# A nanobody against a VOC family protein from Serratia fonticola

The starting design was a 121-residue nanobody (VHH) modelled against a VOC family protein from Serratia fonticola, or possibly one domain of it. All structures and effects on binding described here were computed rather than measured, and may be mistaken.

Target sequence: MMTTPAASFQSSSFVIAVRDLKTSSAYFSDVLGFDLAWPEGMGWQLATRGCVRIMLGHSPDAMSPAETGDHNYFAYLYVDDTQTLYDEFVSKGAIILAPPR

Starting nanobody: QVQLVETGGGSVQAGDSLTLSCAASERIDSFLMMGWYRQVPGKEREPVAALNLLVDKPNYADSVEGRFTISRDNAKNTMYLRMSSLKPEDTAVYYCAALRLGGGGRAYTYWGQGTQVTVSS

This is the structural model for those sequences.
């Protein structure tokens, strides 16, 4: 068995605060096509799709992204076919800021 | 694979206390979340208490807040639910659940087989 002299990161998850966990969980599952891993979470939910994991924390007092100024994104996600993903999102009612170019 | 075993259920009188245990076959500090759910026959399973092990923060259903306490003992690979001031409406089968992250964005959810709690008035 080969030895590895240094540790490496194995995976990551994005962690975001949401004002209403039930509503946000439904958006991720019904609109964005994520699976919800925790049965009716209390305070927390984990949404997964492919290699992407997003942990949602219930925080009714959280500041909205619009109130935090510029650079309020939480993630950049690379996909193999942006047009196909866009078409799926539009068909499910996703809020789109800019269509793919 | 991970096994979860609930113990400590039984029949008690209203106002009594009871402590449930959930023993895991693997280290519980490897889980992201653990929790308790309960089910009355003919109704949907409902959440009771959950513990986010990343930040060690509990959450409770409104119906049990102030009466139930979730906790853990990593050395014993066991999660607990201390139930005080029990009411007849707390009668149910209680299940423990755990969530663990895997590689490639995977997540695994495990369930115990349940333990009956019966509260008589």

Residues are numbered sequentially along each chain, not by an antibody scheme. The nanobody's framework residues Y37, P47 and W111 lay against a target loop running from A37 to G43. CDR1 and CDR2 reached the target's W38, M42, W44 and M55, while CDR3 extended from target A37 to the strand residues L46 and R53. Each round altered the parent sequence, meaning the best nanobody up to that point.

## CDR1, CDR3 and the target's strands

Round 1 combined M33L, L101I and G103S. M33 had rested against target W38 and W44, L101 against target R53, and G103 had no lasting contact. Computed binding went up, and the variant became the parent sequence. L33 additionally reached target M55 and I101 target L46, while S103 stayed free. The backbone hydrogen bonding to target R53 passed from G102 and R106 to G105. Broader nonpolar contact probably helped, although no change was tested alone.

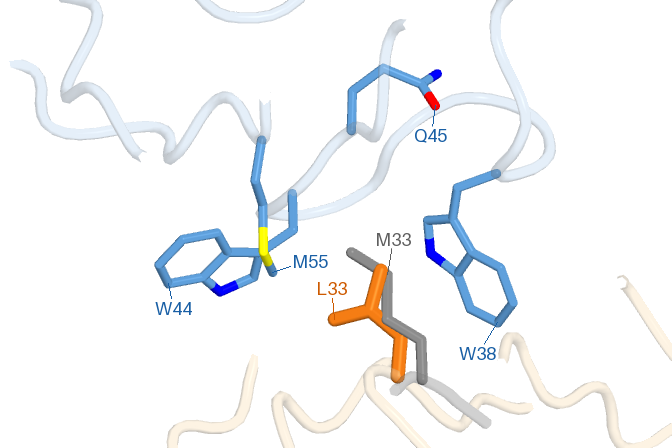
M33L near target W38, W44 and M55, with the old side chain gray, the new one orange and target residues blue. In every panel, a dashed line is a polar contact in that particular model; the text follows the consensus of the predictions, so the two can differ.

Round 2 introduced L32Y, G105D and T109E. L32 had touched target M55, while G105 and T109 had hydrogen-bonded to target R53 and the backbone of target A37, respectively. The variant ranked far lower and was discarded. It could not be placed reliably on the target, leaving no contacts to explain the loss.

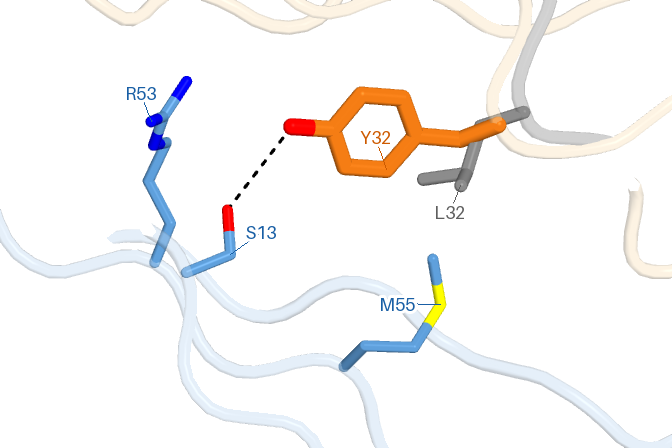
L32Y with target S13, R53 and M55.

## The surface facing target W38 and W44

In round 3, G35L, A97V and A98Y enlarged three small residues near target W38, which A97 contacted and the other two grazed. The set was predicted to destabilize the complex severely. The nanobody shifted, none of the new side chains made more than a glancing contact, and L33 lost target M55. Small residues may have been needed to leave room for the tryptophan.

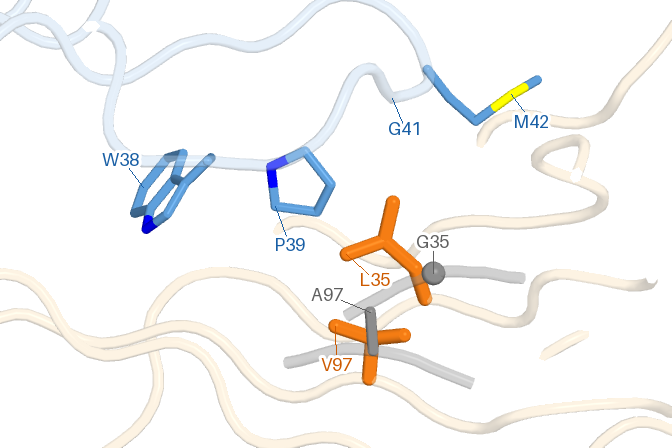
G35L and A97V with target W38, P39, G41 and M42.

Round 4 tried G35R, N52K and L99K. G35 had bordered target W38, N52 had met target W44, and L99 had covered target A37, W38 and L46. This variant ranked far below the parent sequence, and no dependable pose emerged. Long, charged side chains were plausibly ill suited to such a nonpolar surface, since burying a charge costs its hydration.

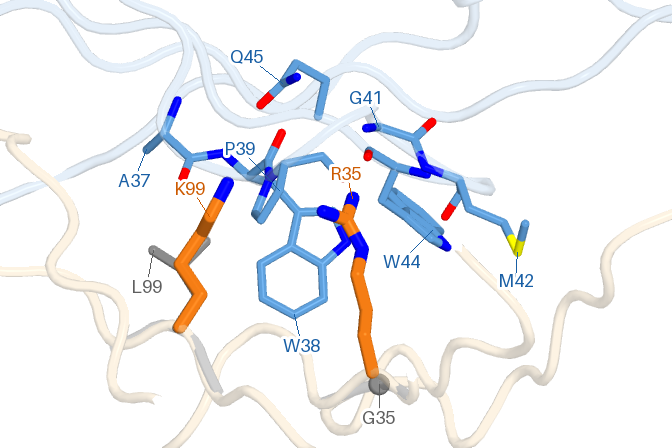
L99K and G35R, laid onto the parent's pose, near target A37, W38, P39 and W44.

N52D, A98V and A107G made up round 5. N52 had lain against target W44, A98 had skimmed target W38, and A107 had skimmed target A37 and L46. Computed binding went down. D52 gained a hydrogen bond to target W44, but the pose moved, separating L33 from target M55 and P47 from target E40. The new bond apparently did not offset these losses.

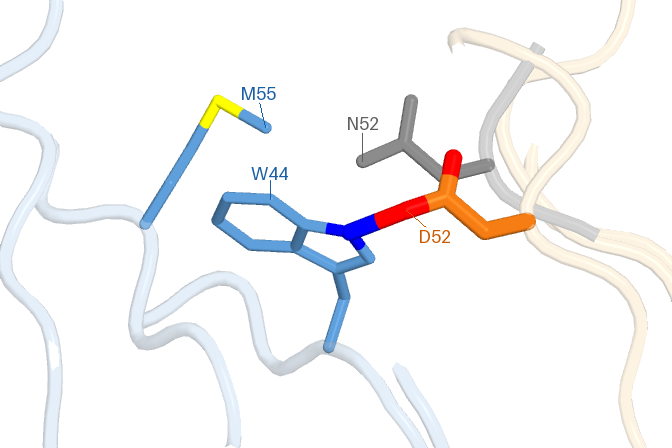
N52D with target W44 and M55.

## The edges of the CDR3 contact

Round 6 shortened two side chains through I101V and T109S. I101 had contacted target L46 and R53, and T109 had bonded to the backbone of target A37. The pair was predicted to be very harmful. Both replacements only brushed their former partners, suggesting that one or both positions needed the missing methyl group.

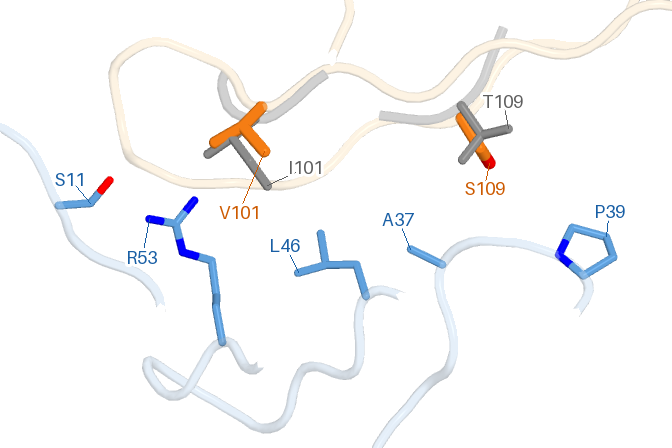
I101V and T109S with target A37, P39, L46 and R53.

Round 7 brought R100L, A107P and T109V. R100 had no stable partner, A107 lightly touched target A37 and L46, and T109 held its bond to target A37. The changes were predicted to be harmless but offered no gain, so the parent sequence stayed. P107 settled against target A37, L46 and T48, and V109 against target W38 and P39. Losing the T109 bond and the contact of I101 with target R53 may have cancelled these additions.

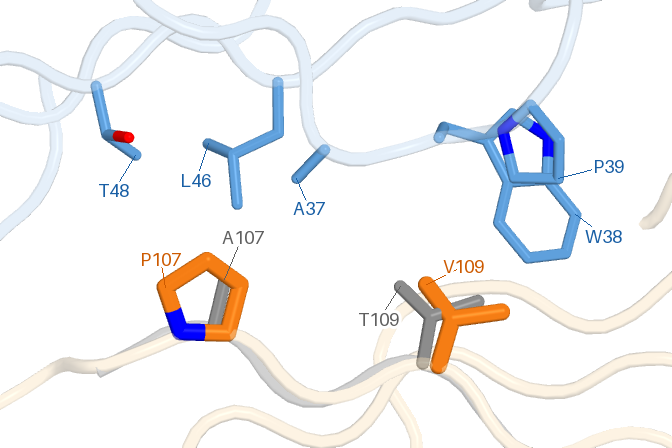
A107P and T109V with target A37, W38, P39, L46 and T48.

In round 8, L32P and I101Y replaced the residues lying against target M55 and against target L46 and R53, respectively. Computed binding hardly moved, and neither was kept. P32 largely withdrew from target M55, whereas Y101 retained both partners and hydrogen-bonded to target S13. Position 101 thus seemed to have room for a ring.

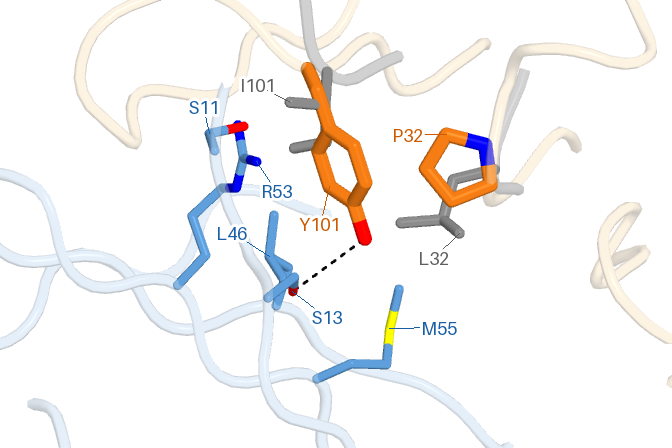
I101Y and L32P with target S13, L46, R53 and M55.

## CDR2 and the central hydrophobic patch

Round 9 joined L54P and P58F, at positions without persistent contacts, to A107P, where alanine grazed target A37 and L46. The combination was predicted to stabilize the complex and became the parent sequence. P107 again fitted against target A37, L46 and T48. P54 stayed free and F58 only brushed target W44, but A50, K57 and N59 now all met that tryptophan. Since A107P had brought no net gain in round 7's combination, a reshaped CDR2 may have contributed.

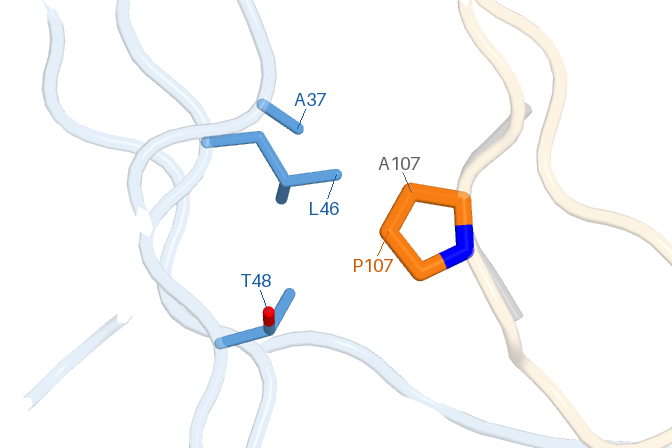
A107P with target A37, L46 and T48.

Round 10 paired L33K with G35Y. L33 had spanned target W38, W44 and M55, and G35 had sat at the edge of target W38. Computed binding fell sharply, and the model found no trustworthy placement. A charge among hydrophobic partners, or a ring where glycine had left space, could each account for this.

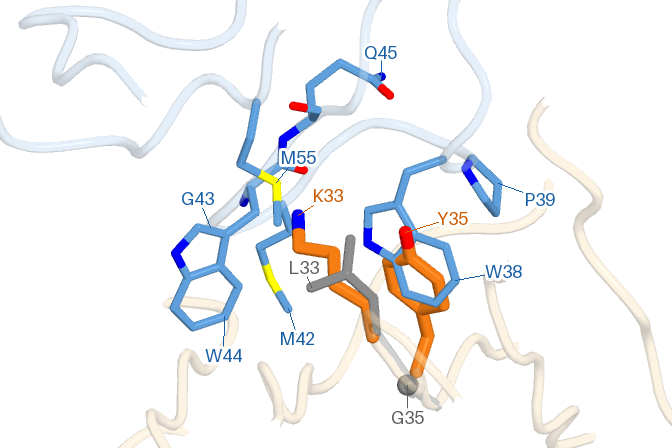
L33K and G35Y, laid onto the parent's pose, near target W38, P39, W44 and M55.

Round 11 comprised A50L, A97W and L99A. A50 had touched target W44, A97 target W38, and L99 target W38 and L46. The result ranked much lower. L50 and W97 both contacted the target, but A99 no longer reached target L46, and L33, Y37 and K57 each lost a partner. Redistributing bulk probably spoiled the surrounding fit.

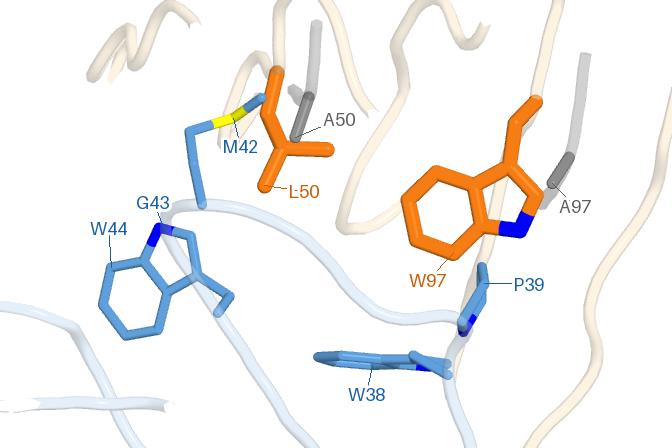
A50L and A97W with target W38, P39, M42 and W44.

Round 12 made L33R, A97Q and L99T, at three positions that all contacted target W38. These were predicted to destabilize the complex strongly. In a shifted pose, R33 bonded to the backbone of target P39 and W44, Q97 moved to target P39, and T99 kept only target W38. Y37 exchanged its backbone bond to target P39 for one to E40. Polar contacts seemed a poor substitute for nonpolar coverage here.

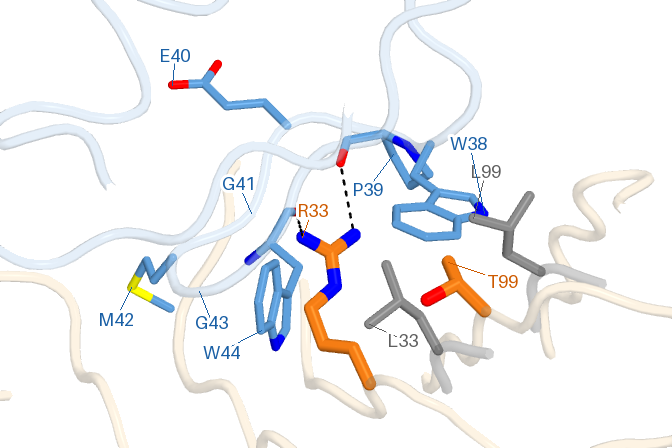
L33R and L99T with target W38, P39, M42 and W44.

## The CDR2 and CDR3 loops

Round 13 tested A98V, G104Y and P107L. A98 and G104 had skimmed target W38 and R53, respectively, and P107 had contacted target A37, L46 and T48. Computed binding dropped steeply. V98 and Y104 made only faint contacts. L107 kept the proline's partners and added target R53, but L99 lost target L46 and Y37 lost target W38. The larger residues may have displaced their neighbors.

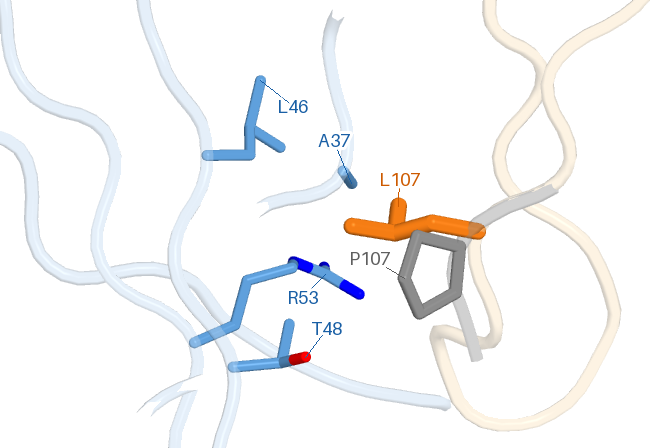
P107L with target A37, L46, T48 and R53.

M34Q, A50F and N59V followed in round 14. M34 had been marginally in touch with target W38, A50 had met target W44, and N59 target G43 and W44. The variant ranked far lower and had no reliable pose. Crowding by F50 was possible, as was disturbance of the nanobody's core, into which position 34 usually points.

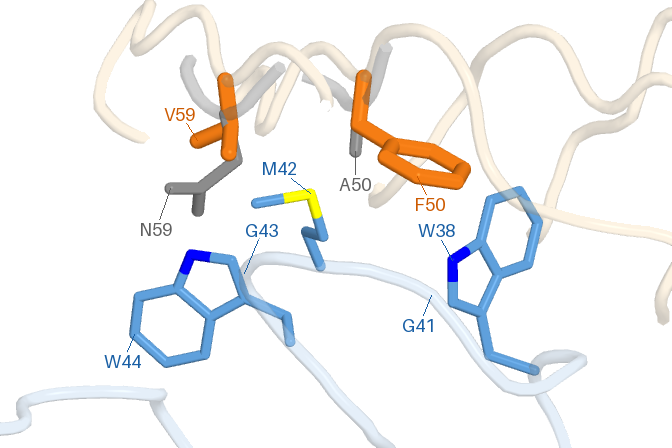
A50F and N59V with target W38, M42, G43 and W44.

In round 15, K57M replaced a lysine lying against target W44, and L99I a leucine contacting target W38 and L46. Together they were predicted to be harmful. M57 retained target W44, while I99 traded target L46 for A37. Leucine's shape, beyond its hydrophobicity, may therefore have mattered.

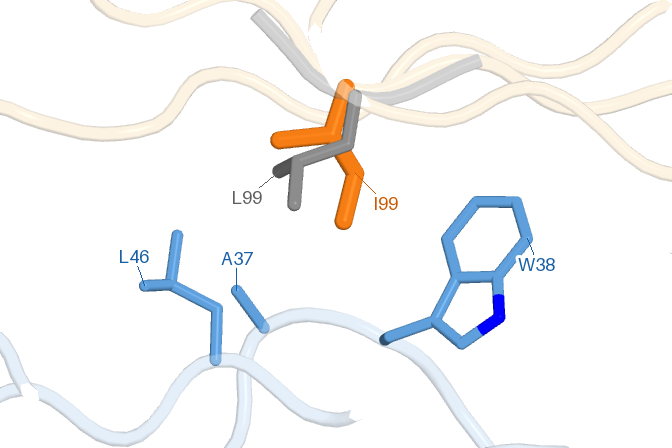
L99I with target A37, W38 and L46.

Round 16 combined G104D and T109V. G104 had brushed target R53, and T109 had bonded to the backbone of target A37. The pair was predicted to be helpful and was carried forward. D104 formed no lasting contact, so no salt bridge explained the gain. V109 rested against target P39, and L99 regained target A37. With rounds 6 and 7, this suggested that a branched shape at 109 mattered more than the hydroxyl, though valine's effect was never isolated.

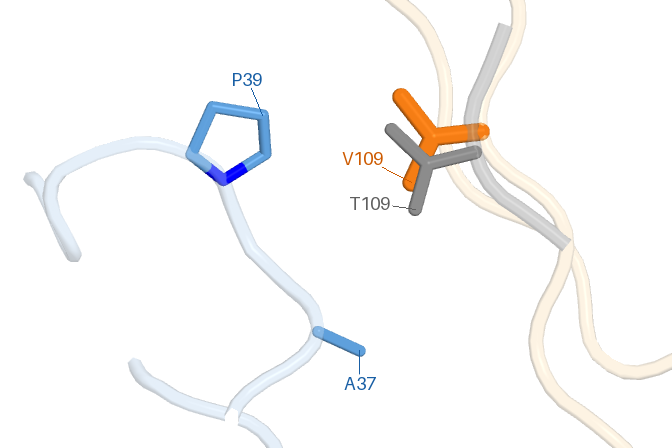
T109V with target A37 and P39.

Round 17 introduced A50K and N59Y. A50 had by then contacted target M42 and W44, and N59 target G43 and W44. Computed binding went down substantially. K50 bonded to the backbone of target M42 and W44, and Y59 extended to target M42 and H58, but Y37 lost its packing against target P39. As in rounds 11 and 14, enlarging position 50 may have crowded the interface despite any added contacts.

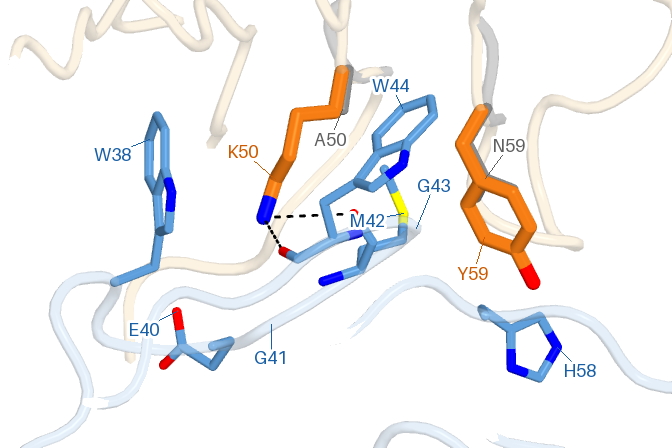
A50K and N59Y with target W38, M42, G43, W44 and H58.

Round 18 made the CDR2 changes L53V and V55A, where neither original residue had a sustained target contact. The variant ranked level with the parent sequence and was not adopted. Both replacements also stayed clear of the target, which probably explained the neutral result.

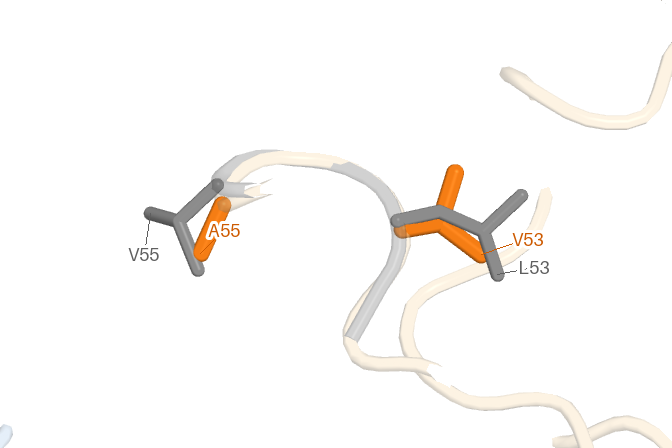
L53V and V55A, with no target residue close enough to be drawn.

## The resulting interface

The best design was that of round 16, carrying M33L, L54P, P58F, L101I, G103S, G104D, A107P and T109V. It ranked far higher than the starting nanobody, and its interface was predicted with confidence.

Final nanobody: QVQLVETGGGSVQAGDSLTLSCAASERIDSFLLMGWYRQVPGKEREPVAALNLPVDKFNYADSVEGRFTISRDNAKNTMYLRMSSLKPEDTAVYYCAALRIGSDGRPYVYWGQGTQVTVSS

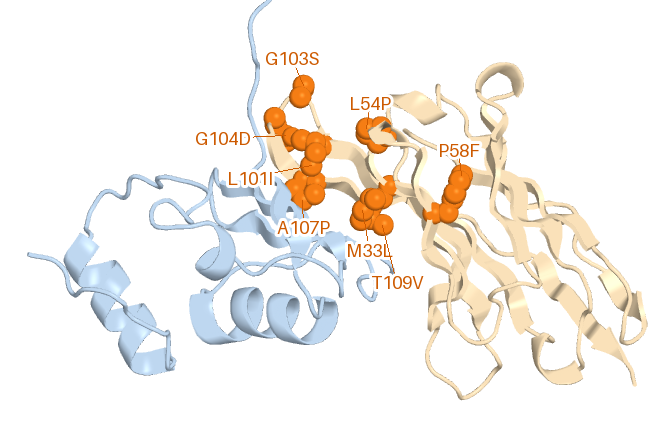
The final complex, with the target pale blue, the nanobody pale orange and the changed side chains as orange spheres.

The predictions favored a closely fitted, mostly nonpolar surface over target W38, W44, L46 and M55. Leucines at binder positions 33 and 99 covered this patch, with small residues at 35, 50, 97 and 98 apparently leaving room for the tryptophans. N52, K57 and N59 of CDR2 surrounded target W44, while framework Y37, P47 and W111 held the target loop around P39. In CDR3, the favored arrangement placed isoleucine or a similarly large side chain at 101 beside target R53, a backbone hydrogen bond to that arginine, proline at 107 against target A37, L46 and T48, and valine at 109 against target P39.

Because changes came in groups, these preferences remained inferences. The predictions weighed against charge at binder positions 33 and 99, added bulk at 35, 50, 97 and 98, and shortening 101 and 109 together. Extra hydrogen bonds did not rescue variants that disturbed the packing around the target's two tryptophans.